The target was a HAD-superfamily hydrolase (subfamily IA, variant 3) from Cyanophyceae.

Target sequence: MGKNRFKLVIFDCDGVLVDSEPIINRIFAETLTEAGFPITHAEVTQKFIGKSLKTCLEIIEASYKKPLPKNFVELCKEREIAPLQQELQPVSGITEILEQITLPKCVASNSSHRHIQMVLKLTGLLDKFDGKLYSANDVSRPKPFPDVYLYAAEQMNTNPEDCAVIEDSVPGVQAAYAAGMTVFGYAHQSDRTALAEVGAKIVFNDMRQLAQLL

Starting nanobody, numbered sequentially along the chain: QVQLQESGGGLVQAGGSLRLSCAASGQTSSLQTMGWFRQAPGKEREFVALILKIGDITYYADSVQGRFTISRDNAETTVYLQMNSLKPEDTAVYYCAAATRVRWRRASWYDYWGQGTQVTVSS

Predicted starting complex, target first:
């Protein structure tokens, strides 16, 4: 508690830097419907909030009592590219706050390097990180294991206890907490309890507040 | 405030097994990370394996993955390294290390060190 300075800020990507989930959820719903699993964008958002892709697919197959096409996930990823290119926006307030933060910063994500680079380029954020992008593909285990956060801290030559992590998901908060880092949970008020219960020190809902919290 | 004592080293033929032990004494309730490093003659000390107190989460160097297993006895604050399928390149002094914080693979981040135990793997 007595320490009021961090030496490194580690950002999650999707949901923290880029507002990709509405687009991804819409494409998921459309692709499911075309494959014979009728569902709306609103239903996808409501039913699958906070769940892994694997869990979502299992729920869908069980509900409709039939298997999804073998290439379903690949098809979704292919179909996401053009909508992301056309519609993707940075998270509200993130561009402003990245200009205000003078601490070293980096990205740690469960996504591939290709995805991280694409979404950051599309939103004009890529140059803010000076190539300091870390992927679960660089380590053995994805979030909720601490591997990617420990790797990022090692690459940035920073002790875990001097790192602040900005996360929006339960598995991400769990990963950063297990890494011995201080976690700031970005969430609407209704999501506060879940992030706090798994280790977020502070939960906030306006990215513009972040510089004051650091 | 923490003392570490390794045991279990020795001479073994390639393909054989050894089990190293590291007994911690002192203010052991503060320890969050324990692990093993090794140093061959003329080389830098290198990471082998670690275990975190939270969840008993383990991590291994690529060179030992699948052959070595780190484990912990909560009652004794003792950490073990089971080494199977040993190779001549595993020959080194093995050091137990511990930290009061979560740490990963950098030796310089560990607070406490044992004196080391020699492991020699003959062809």

All structures and binding changes described here were computed predictions, not laboratory measurements.

## Round 1: V102I + W109F

Against the starting nanobody, V102I + W109F likely lost on binding by a wide margin. In the binder's CDR3 loop, V102 had packed against target A179 and G180, and W109 against target E154, T158 and P160. Isoleucine added bulk and phenylalanine removed ring surface, so either could have spoiled the fit. The variant could not be placed reliably on the target, and the starting nanobody remained the working design.

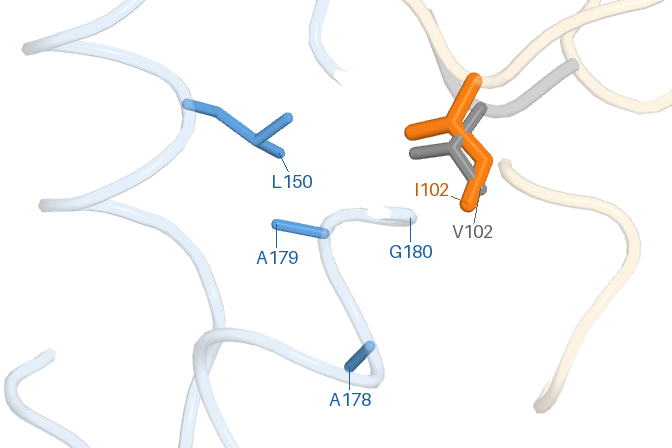
V102I beside target L150, A178, A179 and G180, with the old side chain in gray, the new one in orange and target residues in blue. Only one of the repeated predictions is pictured each time, with dashes for its possible hydrogen bonds; some don't hold up in repeat predictions, and the text doesn't count them.

## Round 2: R101E + R106Y

If tested, R101E + R106Y was expected to come out far behind the working design. In CDR3, R101 had rested against target E161, while R106 hydrogen-bonded to target N157 and the backbone of E154. A glutamate near E161 may have been repelled, and tyrosine lacked arginine's spread of hydrogen-bond donors. No dependable complex emerged to check either idea, and both edits were dropped.

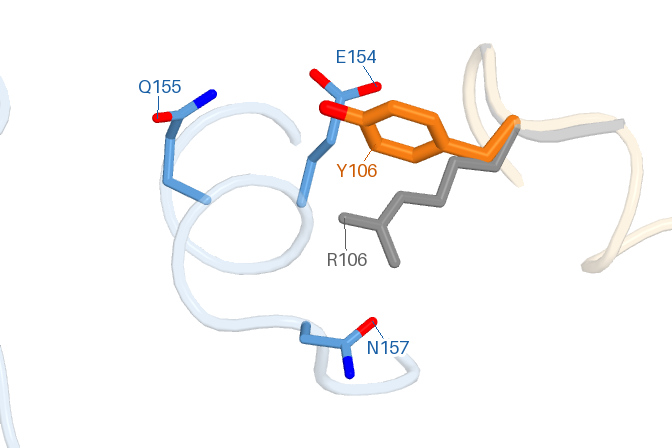
R106Y, overlaid on the working design's pose, with target E154, Q155 and N157.

## Round 3: L52R + W104F

As a variant of the working design, L52R + W104F was a much weaker predicted binder. L52 in CDR2 had only grazed target P146 and A178, whereas W104 in CDR3 lay against L150, Y151 and E154 on a target helix. A new charge beside nonpolar residues or a smaller ring on the helix might have been responsible, but the new contacts were uncertain. Neither edit was kept.

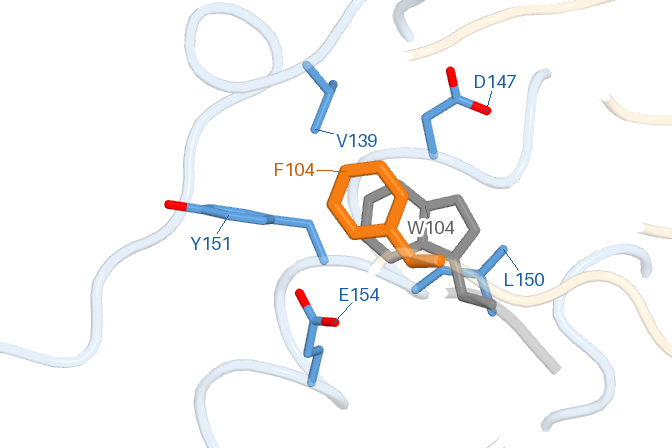
W104F with target V139, D147, L150, Y151 and E154.

## Round 4: R103H + R106H

The bottom line on R103H + R106H was far poorer predicted binding. R103 in CDR3 had formed a salt bridge with target E161, and binder R106 had donated hydrogen bonds to target E154 and N157. Histidine, shorter than arginine and mostly uncharged at neutral pH, probably replaced neither its reach nor its charge. The variant had no clear binding position and was set aside.

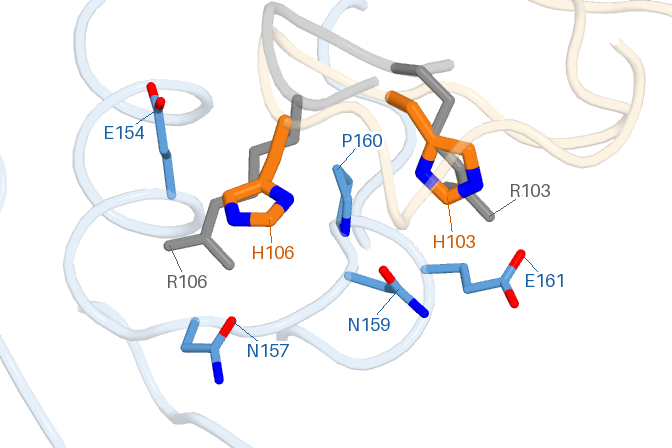
R103H + R106H with target E154, N157, N159, P160 and E161.

## Round 5: I57S + R103S

In modelled binding, the I57S + R103S variant was severely impaired. I57 in CDR2 had packed against target P146, and binder R103 had paired with target E161. Small, polar serine offered little surface for a proline ring and no charge for a glutamate, so both contacts may have suffered. With no trustworthy structure, this remained an inference. The working design stood.

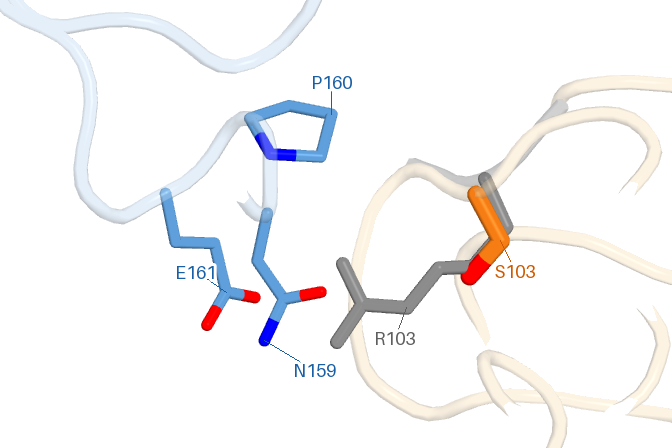
R103S near target N159, P160 and E161.

## Round 6: L52G + T58V

For the L52G + T58V variant, the interface was predicted to bind far worse. In CDR2, L52 had made only glancing contact, and T58 had a backbone hydrogen bond with target R141. Those contacts did not readily explain the loss, and the new ones were unresolved. Glycine may have loosened the loop, or threonine's hydroxyl may have helped shape it. The pair was discarded.

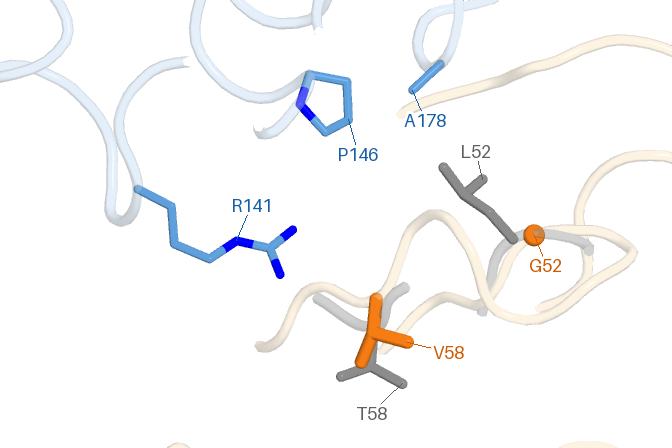
L52G + T58V with target R141, P146 and A178.

## Round 7: I57R + T58D

I57R + T58D likely lost heavily to the working design on binding. Aspartate at binder position 58 might have seemed a natural partner for target R141, but the existing link was a backbone hydrogen bond, which did not guarantee that the side chains could pair. Arginine at 57 meanwhile put a charge where isoleucine had met the nonpolar target P146. No convincing pose was found, and the edits went no further.

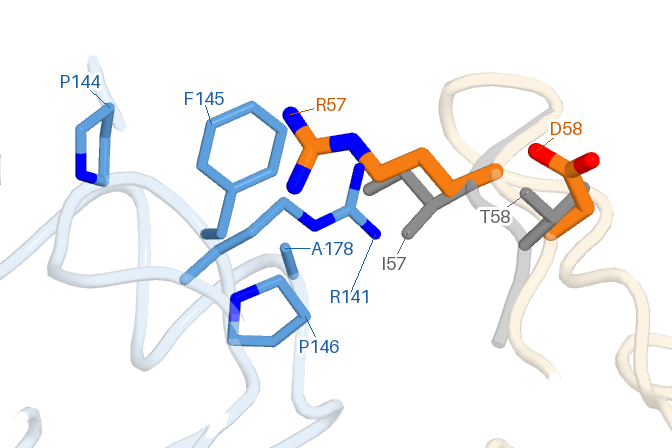
I57R + T58D with target R141, P144, F145, P146 and A178.

## Round 8: I57V + R101V

In a binding test, I57V + R101V would be expected to trail the working design badly. Valine kept binder position 57 hydrophobic but shortened its reach toward target P146. At binder position 101 it removed a long, positive side chain from beside target E161. Even a conservative edit could not be judged separately in such a pair, especially without a reliable complex. Both were left behind.

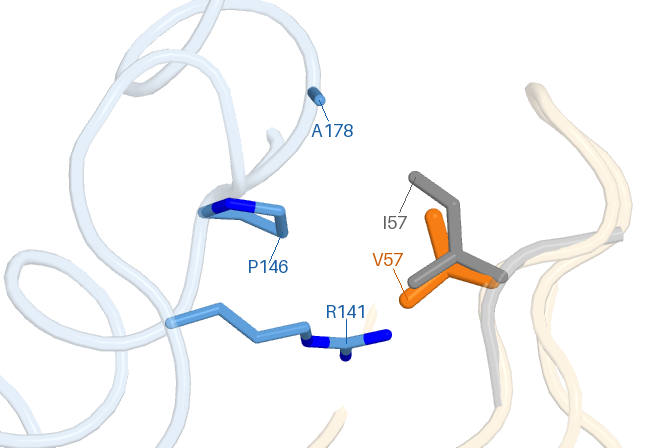
I57V, superimposed on the working design's pose, with target R141, P146 and A178.

## Round 9: W104V + R106S

W104V + R106S was modelled as a far weaker binder than the working design. Binder W104 had spread a broad ring over target L150, Y151 and E154, and binder R106 had reached target N157 and the E154 backbone. Both replacements were much smaller and plausibly fell short of these partners, although their positions could not be established. The working design was retained.

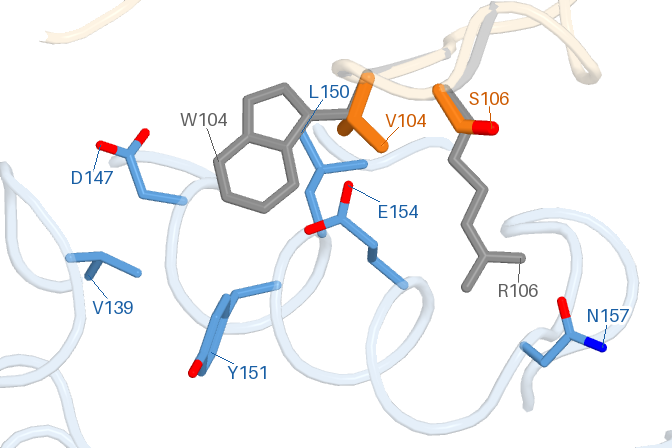
W104V + R106S, laid onto the working design's pose, with target residues including L150, Y151, E154 and N157.

## Round 10: L52P + W109F

For L52P + W109F, the computed verdict was much poorer binding. Proline removed a backbone hydrogen-bond donor at binder position 52 and may have distorted CDR2. Phenylalanine at 109 offered less surface to target E154, T158 and P160. As in round 1, a variant carrying W109F found no settled pose and was dropped, but that edit's own share was unknown.

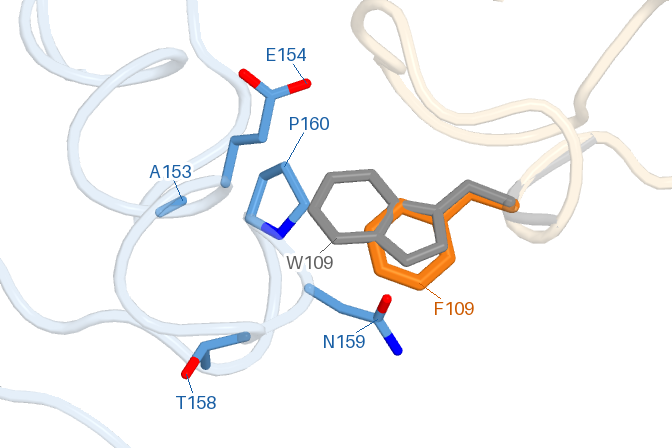
W109F, overlaid on the working design's pose, with target A153, E154, T158, N159 and P160.

## Round 11: T58R + R105G

Binding-wise, the T58R + R105G variant was predicted to be greatly impaired. R105 in CDR3 had formed a salt bridge with target E154, which glycine could not supply. Arginine at binder position 58 also brought positive charge near target R141. Lost attraction and added repulsion were both plausible, but the complex was too uncertain to distinguish them. Neither edit was carried forward.

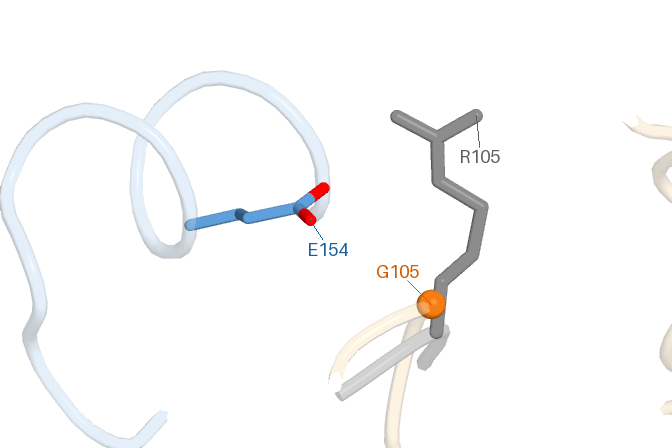
R105G beside target E154.

## Round 12: W104I + R106Y

With W104I + R106Y, the modelled interface bound far worse. Isoleucine kept binder position 104 hydrophobic but replaced the flat ring on target L150, Y151 and E154 with a branched chain. Tyrosine at 106 probably could not reproduce arginine's hydrogen bonds to target E154 and N157. The variant lacked a credible placement, so the working design stayed as it was.

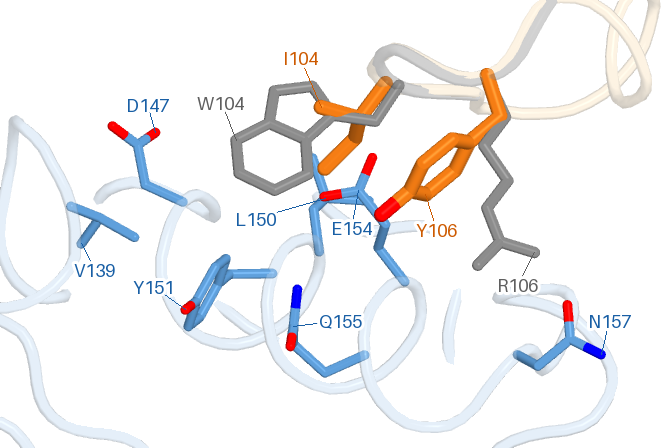
W104I + R106Y, placed on the working design's pose, with target residues including L150, Y151, E154 and N157.

## Round 13: T58S + W109Y

Against the working design, T58S + W109Y likely lost a great deal of binding. Serine kept the hydroxyl of binder T58, near target R141, and tyrosine kept an aromatic ring where binder W109 had met target E154, T158 and P160. Yet no well-defined complex resulted. Threonine's branching may have steadied the backbone, or tryptophan's larger ring may have been needed. The pair was not adopted.

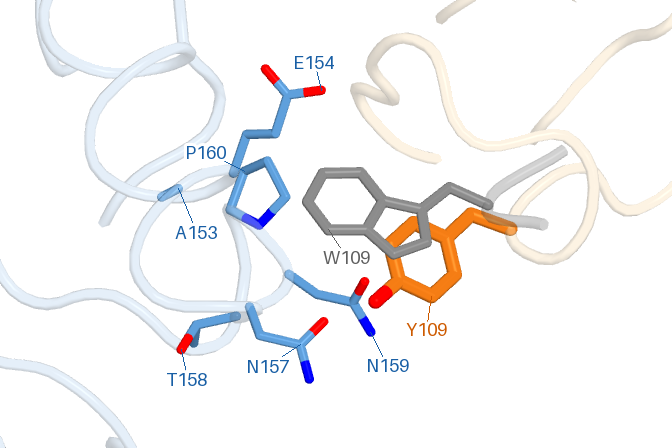
W109Y with target A153, E154, N157, T158, N159 and P160.

## Round 14: R101F + R103E

Put to a test, R101F + R103E would be expected to finish far behind the working design. Both binder arginines had contacted target E161, R101 by packing and R103 through a salt bridge. The edits removed their positive charges and introduced a negative one, making repulsion a reasonable explanation, though no reliable pose confirmed it. Both arginines stayed.

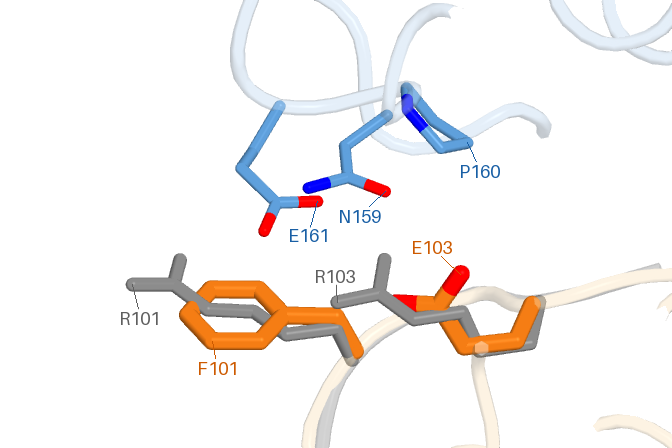
R101F + R103E, overlaid on the working design's pose, with target N159, P160 and E161.

## Round 15: S29Y + W104Y

As a variant of the working design, S29Y + W104Y was a much stronger predicted binder. Position 29 in CDR1 had no consistent target contact before or after. Binder Y104 kept the packing against target L150 and E154 but lost that against Y151. Elsewhere, binder Y59 gained packing against target L150, and binder W109 gained a hydrogen bond to target N159.

A smaller ring with a polar tip may have let neighbouring residues settle closer, although an indirect effect of S29Y could not be excluded. The similar W104F had lost in round 3, but it lacked the hydroxyl and came with L52R. S29Y + W104Y became the working design.

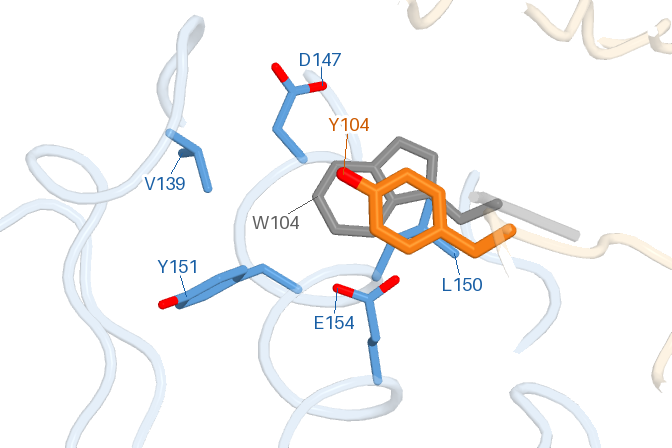
W104Y with target V139, D147, L150, Y151 and E154.

## Round 16: V102I + A107P

The bottom line on V102I + A107P was far poorer computed binding than the new working design. Binder I102 still lay against target A179 and G180, and position 107 in CDR3 made no lasting target contact as either residue. Binder W109, however, lost its packing against target T158. Proline or the bulkier isoleucine may have shifted the loop, but so small a contact change hardly explained the size of the loss. Both edits were rejected.

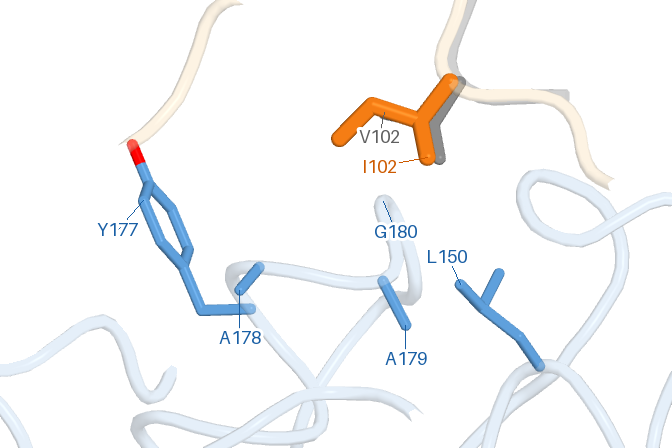
V102I with target L150, Y177, A178, A179 and G180.

## Round 17: I57S + R105Q

In predicted binding, the I57S + R105Q variant was sharply impaired. Serine again removed the binder's hydrophobic side chain from beside target P146. Glutamine at 105 could still form hydrogen bonds but lacked the charge for a salt bridge with target E154. Either loss might have mattered, and the binding geometry was left in doubt. The round 15 design remained in place.

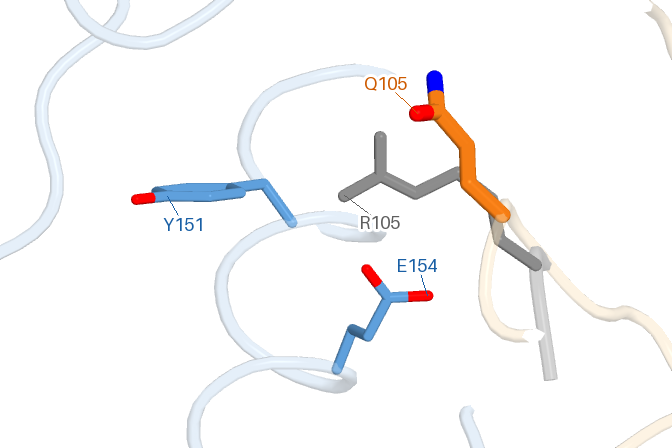
R105Q beside target Y151 and E154.

## Round 18: I57L + Y59F

For the I57L + Y59F variant, the interface was predicted to bind better than the working design's. In CDR2, L57 kept the contact with target P146 and also reached F145. Binder F59 gave up tyrosine's hydrogen bond to target D147 but still packed against D147 and L150. Leucine's different branching may have suited this nonpolar patch, and the hydrogen bond appeared dispensable, though neither edit was tried alone. Both entered the working design.

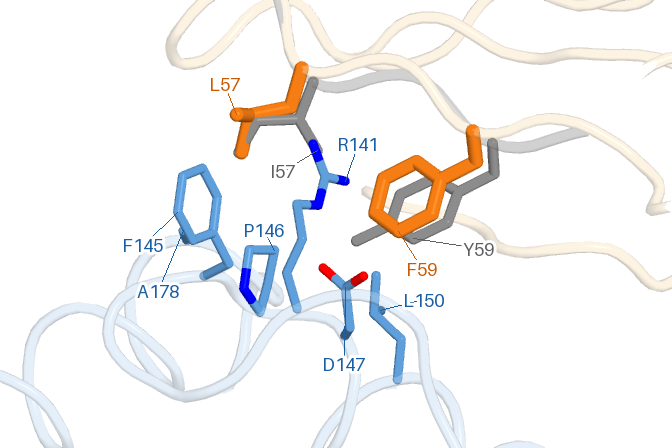
I57L + Y59F with target R141, F145, P146, D147, L150 and A178.

## The final design and what the target favored

The best design carried S29Y + I57L + Y59F + W104Y. It was predicted to bind far better than the starting nanobody, with moderate confidence in the modelled interface.

Final sequence: QVQLQESGGGLVQAGGSLRLSCAASGQTYSLQTMGWFRQAPGKEREFVALILKIGDLTFYADSVQGRFTISRDNAETTVYLQMNSLKPEDTAVYYCAAATRVRYRRASWYDYWGQGTQVTVSS

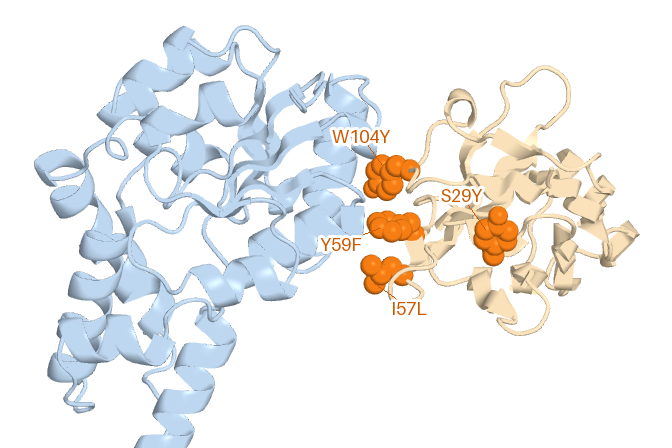
The final complex, with the target in pale blue, the binder in pale orange and the side chains changed by S29Y + I57L + Y59F + W104Y as orange spheres.

Because every round paired two edits, preferences at single positions remained inferences. In CDR3, the predictions favored long, positive side chains facing the target's glutamates: R101 and R103 at target E161, R105 at E154, and R106 at N157 and the E154 backbone. Around these arginines, they favored valine at 102 against target A179 and G180, tyrosine at 104 against L150 and E154, and tryptophan at 109 against E154, N157 and T158.

In CDR2, they favored hydrophobic packing, with I54 on target Y177 and A178, L57 on target F145 and P146, and F59 on target D147 and L150. Binder T58 kept its backbone hydrogen bond with target R141.

The binder changes to avoid, as far as these predictions went, were replacing the interface arginines, putting an aliphatic residue at 104, shrinking W109, enlarging V102, and making position 57 shorter, polar or charged. Variants that altered L52 or T58, or put proline at 107, also fared poorly, so even positions with little side-chain contact called for caution.